Designing a nanobody against a Capnocytophaga XRE family regulator

The nanobody covers a mostly helical surface on an XRE family transcriptional regulator from Capnocytophaga, where nonpolar, polar and charged side chains lie together with a few loop residues. Every structure and every effect on binding described here is computed rather than measured.

Target sequence, possibly a single domain of the protein: MIQAHTIQVNLKPEIIAQIDDTAIAHLHIKTSENTSTLKKWMRYGSEKLTHYSFLIALSEVFSLPVEELVEVHRS

Starting nanobody: QWQLVESGGGLVQAGGSLRLSCTASGFTFSRKGMGWYRQTAGNEREWVAFIYRSGDTVYADSVKGRFTISRDNAKNTVYLQMNSLKPEDTAVYYCATWGRPSESGGRLGKYWGQGTPVTVSS

Here is the predicted structure of the unmutated complex.
Amino acid sequence: MIQAHTIQVNLKPEIIAQIDDTAIAHLHIKTSENTSTLKKWMRYGSEKLTHYSFLIALSEVFSLPVEELVEVHRS
Amino acid sequence: QWQLVESGGGLVQAGGSLRLSCTASGFTFSRKGMGWYRQTAGNEREWVAFIYRSGDTVYADSVKGRFTISRDNAKNTVYLQMNSLKPEDTAVYYCATWGRPSESGGRLGKYWGQGTPVTVSS
Repeated sequence: MIQAHTIQVNLKPEIIAQIDDTAIAHLHIKTSENTSTLKKWMRYGSEKLTHYSFLIALSEVFSLPVEELVEVHRS
Repeated sequence: QWQLVESGGGLVQAGGSLRLSCTASGFTFSRKGMGWYRQTAGNEREWVAFIYRSGDTVYADSVKGRFTISRDNAKNTVYLQMNSLKPEDTAVYYCATWGRPSESGGRLGKYWGQGTPVTVSS
């Protein structure tokens, strides 16, 4: 049963809930990602939401440290 | 506990200028990004400008080149200098920030001032 530990990092639900059109505009500017792409990531999920450069952009938007943006799951 | 108070709104002719102020209390102002938003009757609030705690600024396309956001951390105040005003800039202007109302217990939310009305007549 136990393989290597799989560590999953996800955005906290409360952070996702605060990503509105205003935050999307800021993320577009900070990451150069298309706003339609960012909206798809929010709707359907994406592992890119926890890439470090993206987390830094969110940290700047919300003025929160990265560790407050994410939750860590071990499986 | 957190308080944001906007001022400086009023009536101005098209092509004129206004400077809005927003004074904050109840949180560490220098650690927060601050934004200006506006709302016309029957519509959702529209983002206008944002200043990060670093001092970096970003603007909505509709106001670039005409509006300037700035901050004075010693006065806990964010400003919006609005130049070359147009009738379509008529709105109630709000300042806002994201934050948690209490340390570990509060949910992240966007916190708003009461708004200051701006009317641009043609």

Numbering runs sequentially along each chain and follows no antibody scheme. Each variant is made from, and compared with, the best design so far, called the parent.

Arg100, in the binder's CDR3 loop, forms salt bridges with target Glu14 and Glu68 but lies near the like charge of Lys12. What does p.Arg100Lys do?

Prediction: The edit is predicted to be very harmful, and the parent stays. No reliable binding pose emerges, which suggests that a positive charge alone cannot stand in for arginine's broad, flat end group.

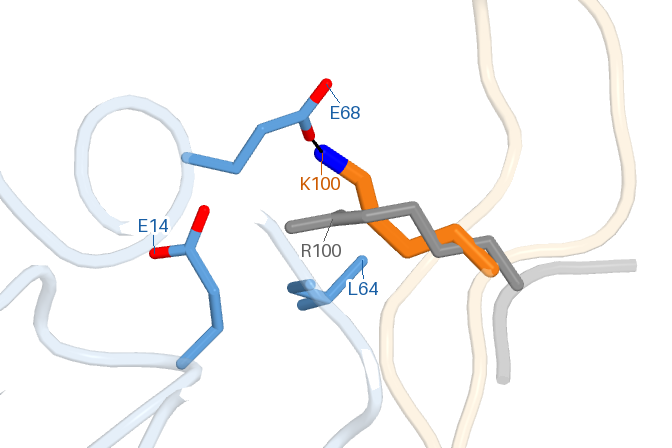
The p.Arg100Lys site, with the old side chain gray, the new one orange, and target Glu14, Leu64 and Glu68 blue. The close-ups each come from a single predicted structure, whose polar contacts are dashed; a bond that most other predictions lack is treated as absent in the text.

Trp98 in CDR3 rests against target Ala23, His26, Val61 and Phe62. How does p.Trp98Tyr fare?

Prediction: Predicted affinity is far lower, so Trp98 remains. The variant cannot be placed on the target with confidence. Tyrosine's single ring probably covers too little of the patch that tryptophan spans.

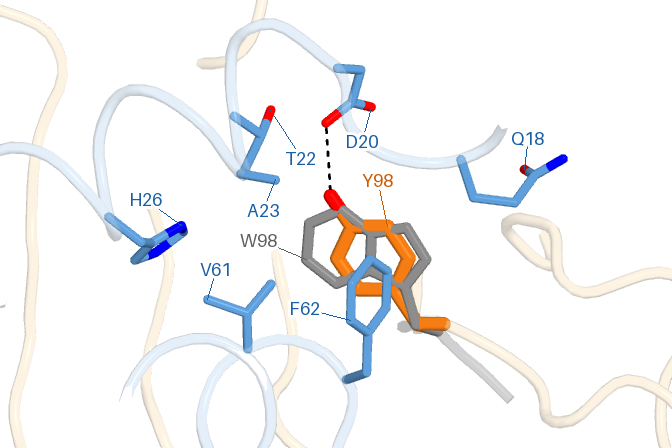
The p.Trp98Tyr edit among target residues including Ala23, His26, Val61 and Phe62.

What follows when p.Arg100Phe puts an aromatic ring in place of the CDR3 arginine that pairs with target Glu14 and Glu68?

Prediction: Predicted affinity is higher, and this variant becomes the parent. Phe100 nestles against target Ile15, Gln18, Phe62 and Leu64. Binder Tyr52 gains contact with target Val61, and binder Glu103 with Leu64. Binder Leu108 now meets Glu14, giving up Phe62, Leu64 and its backbone hydrogen bond to Gln18. Covering this largely nonpolar patch appears to be worth more than the lost salt bridges.

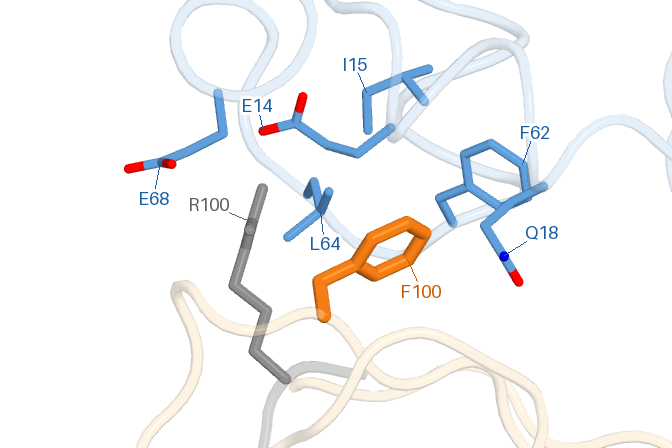
The p.Arg100Phe edit with target Glu14, Ile15, Gln18, Phe62, Leu64 and Glu68.

Ser102 in CDR3 only grazes target Leu64 and Glu68. What is the effect of p.Ser102Arg?

Prediction: It is predicted to be strongly harmful and is dropped. Arg102 lies against Glu68 and forms a salt bridge with it, while binder Glu103 loses contact with Leu64. The long side chain may disturb the loop at a cost the salt bridge cannot repay.

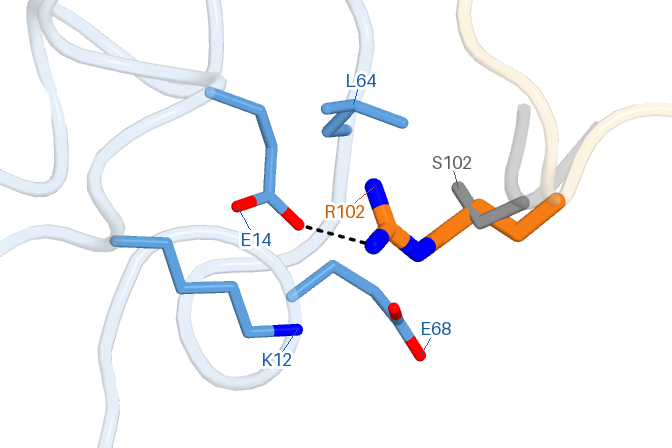
The p.Ser102Arg edit with target Lys12, Glu14, Leu64 and Glu68.

Arg107 in CDR3 makes no lasting contact with the target. What comes of p.Arg107Lys?

Prediction: The swap is predicted to be harmless but brings no clear gain, so the parent stays. Lys107 also has no steady partner, which probably explains why exchanging one positive side chain for another matters little.

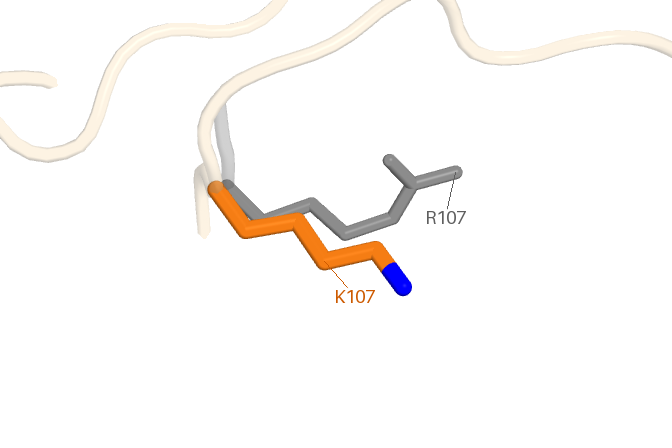
The p.Arg107Lys edit, with no target residue near enough to draw.

Phe100 in CDR3 sits against target Ile15, Gln18, Phe62 and Leu64. How does p.Phe100Gln compare?

Prediction: Predicted affinity is much lower, and Phe100 is kept. The model finds no convincing pose. Glutamine, like lysine, is flexible and polar at its tip, and presumably lacks the broad face this patch favors.

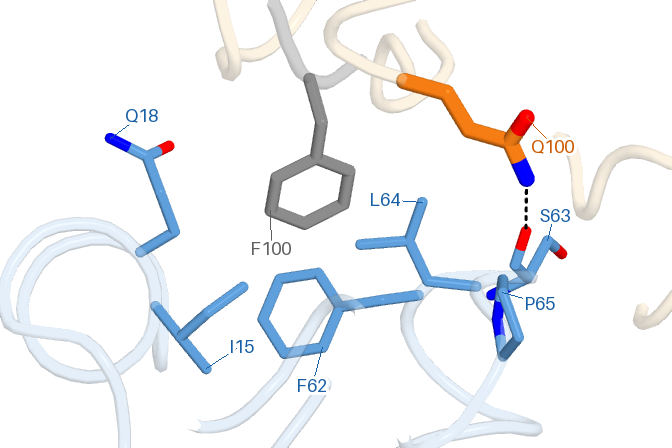
The p.Phe100Gln edit among target residues including Ile15, Gln18, Phe62 and Leu64.

Arg53 in CDR2 touches target Ser63 and hydrogen bonds to its backbone. What happens with p.Arg53Lys?

Prediction: This edit is predicted to be harmful, so Arg53 stays. Lys53 keeps no steady hold on the target. Arginine's longer reach and multiple hydrogen bond donors likely suit the backbone there better.

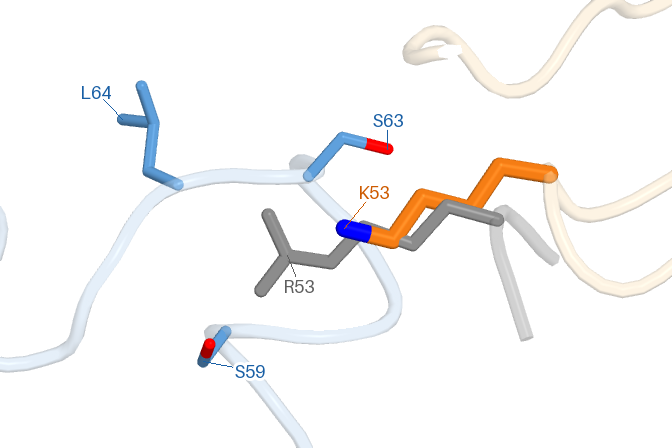
The p.Arg53Lys edit with target Ser59, Ser63 and Leu64.

Phe50 in CDR2 leans on target His26. What does p.Phe50His do?

Prediction: The edit is predicted to be helpful and is carried forward. His50 leans on the same target residue, so the contacts do not explain the gain. A smaller, more polar ring may simply be a better neighbor for His26.

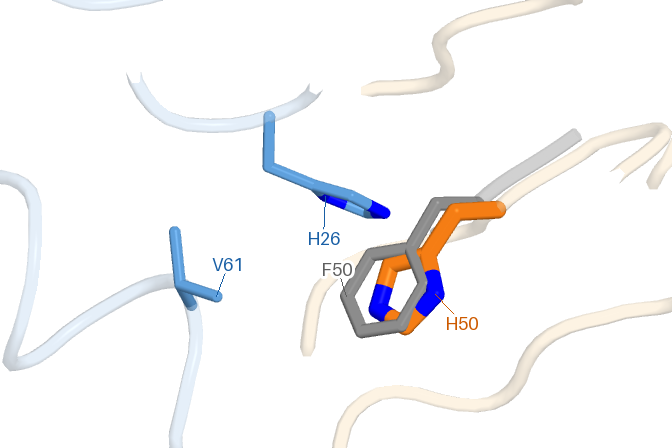
The p.Phe50His edit with target His26 and Val61.

With binder His50 now against target His26, how does p.His50Leu fare?

Prediction: Predicted affinity is far lower, and His50 remains. No dependable pose is found. Since phenylalanine and histidine both support the modelled interface, the position seems to need a flat ring, which branched leucine lacks.

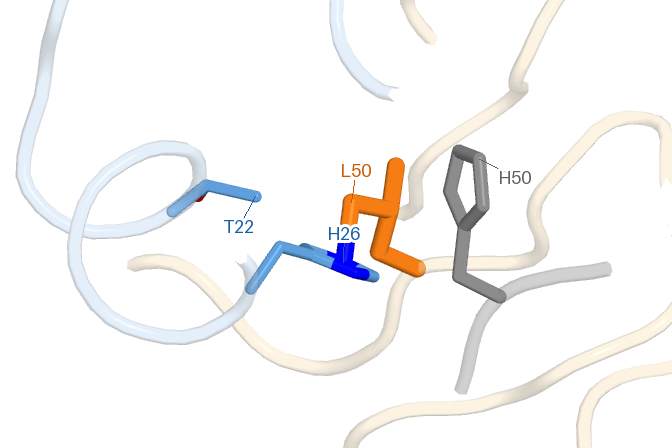
The p.His50Leu edit with target Thr22 and His26.

Val58 in CDR2 contacts target Ile29. What is the effect of p.Val58Glu?

Prediction: Predicted affinity is higher, making this variant the parent. Glu58 keeps the Ile29 contact and adds a hydrogen bond to target His26, although binder Tyr52 loses its packing against His26 and binder Trp98 its contact with Thr22. Glutamate plausibly does two jobs, with its carbon stem on Ile29 and its carboxylate reaching the histidine.

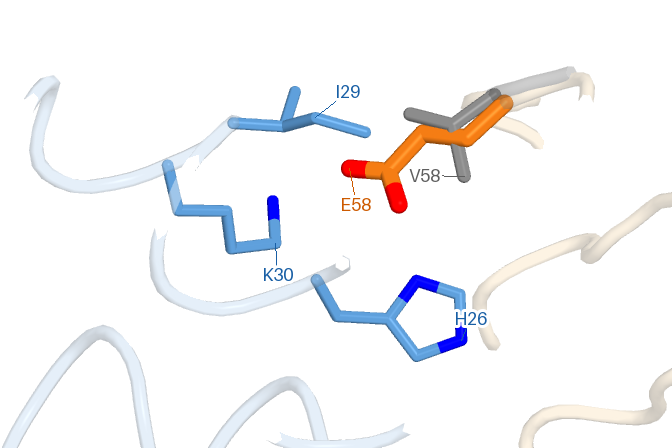
The p.Val58Glu edit with target His26, Ile29 and Lys30.

Ser104 in CDR3 has no steady partner on the target. What comes of p.Ser104Tyr?

Prediction: The change is predicted to be very harmful and is left behind. Tyr104 finds no partner either, while binder Tyr52 loses contact with target Val61 and binder Ser102 loses the hydrogen bond it makes to Glu68 in the parent. The bulky ring may act indirectly by altering the loop's shape.

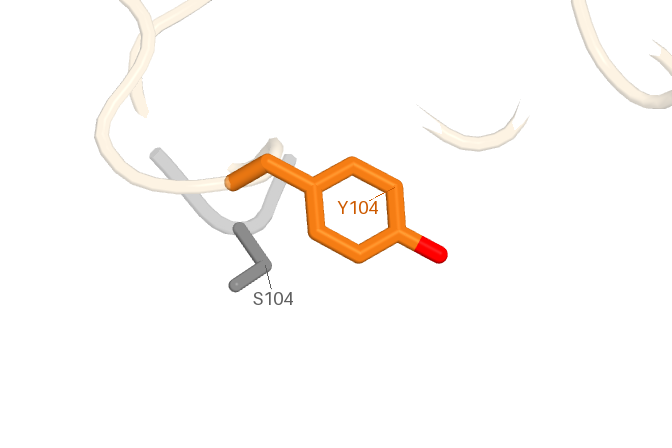
The p.Ser104Tyr edit, with no target residue close enough to show.

Glu58 in CDR2 hydrogen bonds to target His26 and rests on Ile29. How does p.Glu58Asp compare?

Prediction: Predicted affinity is much lower, so Glu58 is kept. Asp58 still touches Ile29 but loses the hydrogen bond, and binder Tyr52 parts from target Val61. New contacts from binder Trp47 to Ile29 and binder Trp98 to Thr22, plus a backbone hydrogen bond from binder Gly99 to Gln18, do not compensate. Aspartate has the same charge but is probably one carbon too short.

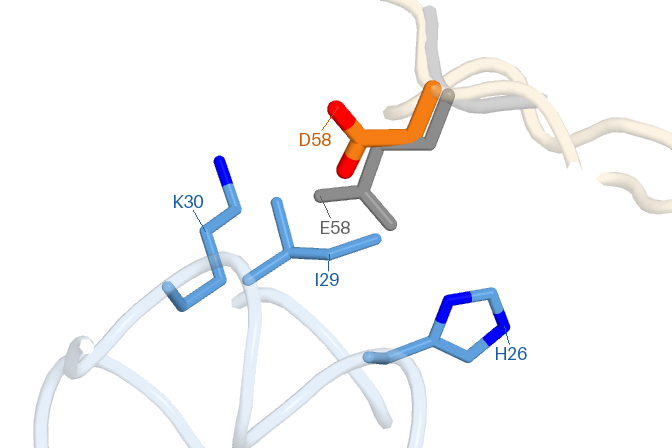
The p.Glu58Asp edit with target His26, Ile29 and Lys30.

Tyr52 in CDR2 hydrogen bonds to target His26 and lies against Lys30, Glu60 and Val61. What happens with p.Tyr52Ala?

Prediction: It is predicted to be severely harmful, and the parent stays. The complex is no longer modelled with confidence, likely because a methyl group replaces neither the ring's surface nor its hydroxyl.

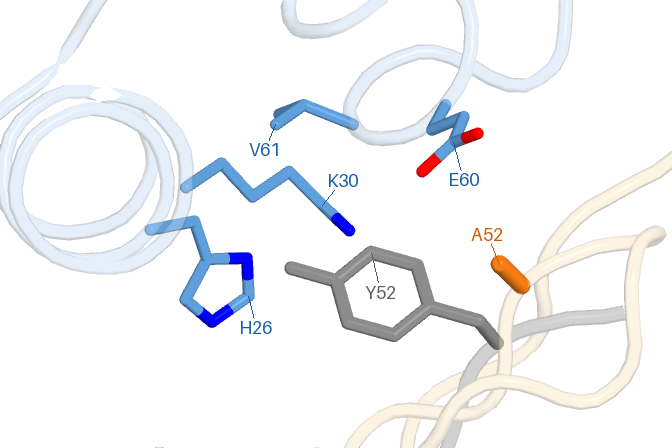
The p.Tyr52Ala edit with target His26, Lys30, Glu60 and Val61.

Lys32 in CDR1 just brushes target Phe62 and Ser63. What does p.Lys32Asp do?

Prediction: Predicted affinity is far lower, so Lys32 remains. The variant has no reliable pose, which such light contacts do not explain. Reversing the charge may be unfavorable against a site with several acidic residues, or may unsettle CDR1.

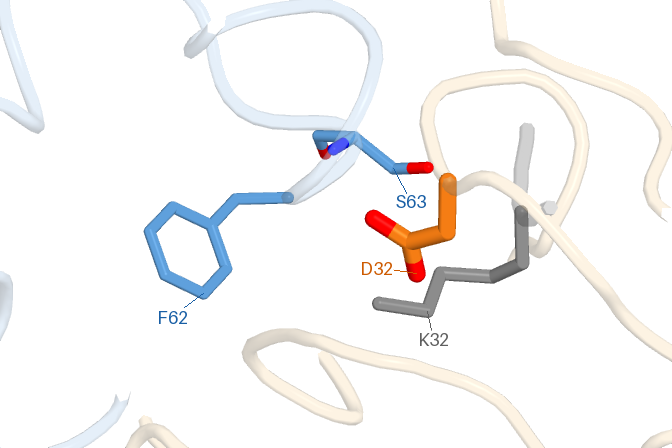
The p.Lys32Asp edit with target Phe62 and Ser63.

What follows when p.Tyr52Met puts a flexible, nonpolar chain in place of the CDR2 ring that meets target His26, Lys30, Glu60 and Val61?

Prediction: The edit is predicted to be strongly harmful, and Tyr52 is kept. As with alanine, the binder's placement becomes uncertain. Nonpolar bulk seems insufficient, though neither variant separates the value of the ring from that of its hydroxyl.

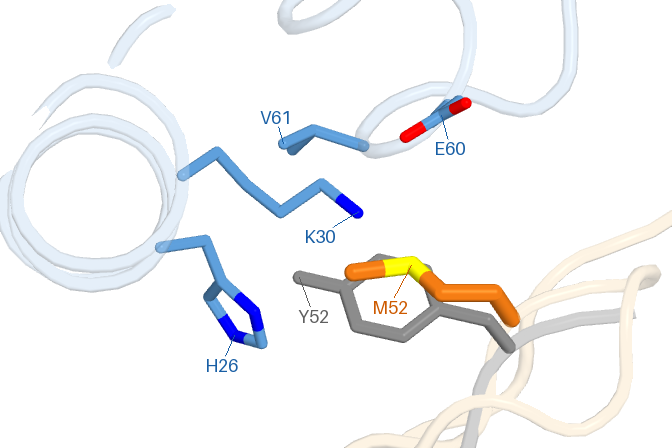
The p.Tyr52Met edit with target His26, Lys30, Glu60 and Val61.

Arg31 in CDR1 makes only glancing contact with target Ser63. How does p.Arg31Ile fare?

Prediction: Predicted affinity is much lower, and Arg31 stays. No convincing pose results, and the contacts offer little explanation. Losing the positive charge or adding a branched side chain to the loop could be responsible.

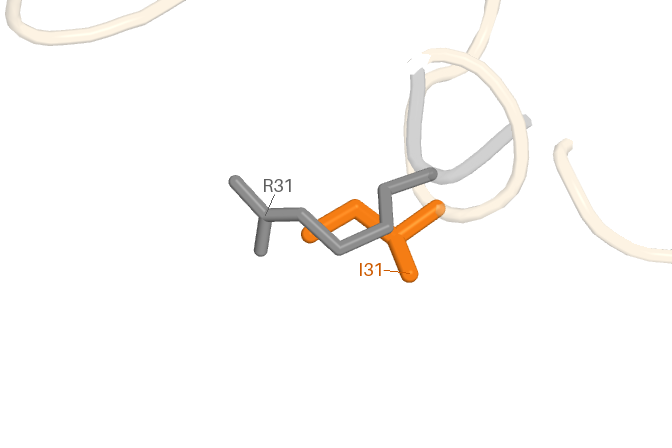
The p.Arg31Ile edit, with no target residue within drawing range.

Ser102 in CDR3 hydrogen bonds to target Glu68 in the present parent. What is the effect of p.Ser102Lys?

Prediction: The edit is predicted to be very harmful and is not kept. The variant cannot be positioned reliably. Together with the arginine result, this suggests that a small side chain matters more here than a charge opposite to that of Glu68.

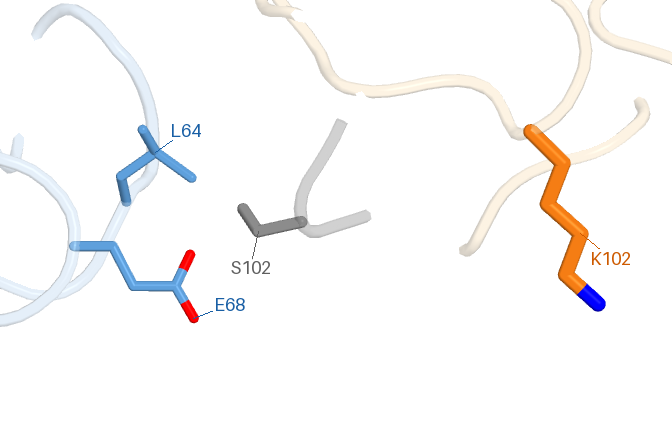
The p.Ser102Lys variant laid onto the parent's pose, with target Leu64 and Glu68.

The best design overall carries p.Phe50His, p.Val58Glu and p.Arg100Phe. Its predicted affinity is far higher than that of the starting nanobody, and its interface is modelled with confidence.

Final nanobody: QWQLVESGGGLVQAGGSLRLSCTASGFTFSRKGMGWYRQTAGNEREWVAHIYRSGDTEYADSVKGRFTISRDNAKNTVYLQMNSLKPEDTAVYYCATWGFPSESGGRLGKYWGQGTPVTVSS

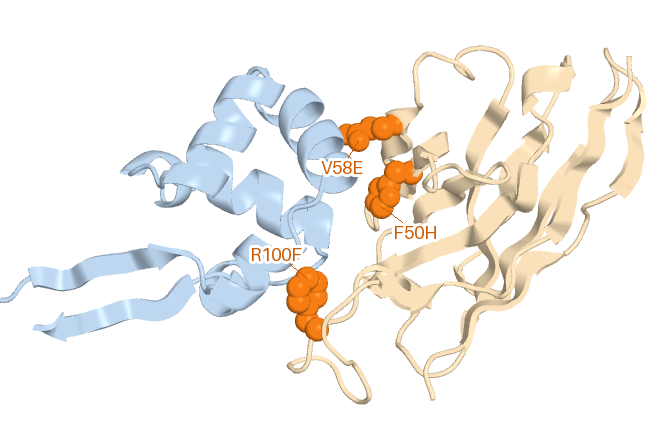
The whole final complex, with the target pale blue, the binder pale orange, and side chains that differ from the start as orange spheres.

The predictions favor a binder that covers this target's nonpolar surface with aromatic rings. In CDR3, that means Trp98 across target Ala23, His26, Val61 and Phe62, and Phe100 against Ile15, Gln18, Phe62 and Leu64. Around target His26, they favor three CDR2 side chains: a ring at position 50, with histidine the best tried, a tyrosine at 52, and a glutamate at 58 long enough to form a hydrogen bond.

At the edges, they favor keeping the binder's Arg31, Lys32 and Arg53 and its small serines at 102 and 104. Other modelled contacts are untested by edits: binder framework residues Tyr37 and Trp47 on target Thr22, the backbone of binder Gly33 with Ser63, binder Glu103 on Leu64, binder Leu108 on Glu14 and Gln18, and binder Lys110 paired with Asp20.

The predictions argue against removing the central rings, shrinking Trp98, shortening Glu58 or Arg53, and adding bulk at 102 or 104. They also caution against judging by charge pairing alone, since an edit that gives up salt bridges is predicted to be helpful at position 100, while one that adds a salt bridge is predicted to be harmful at 102.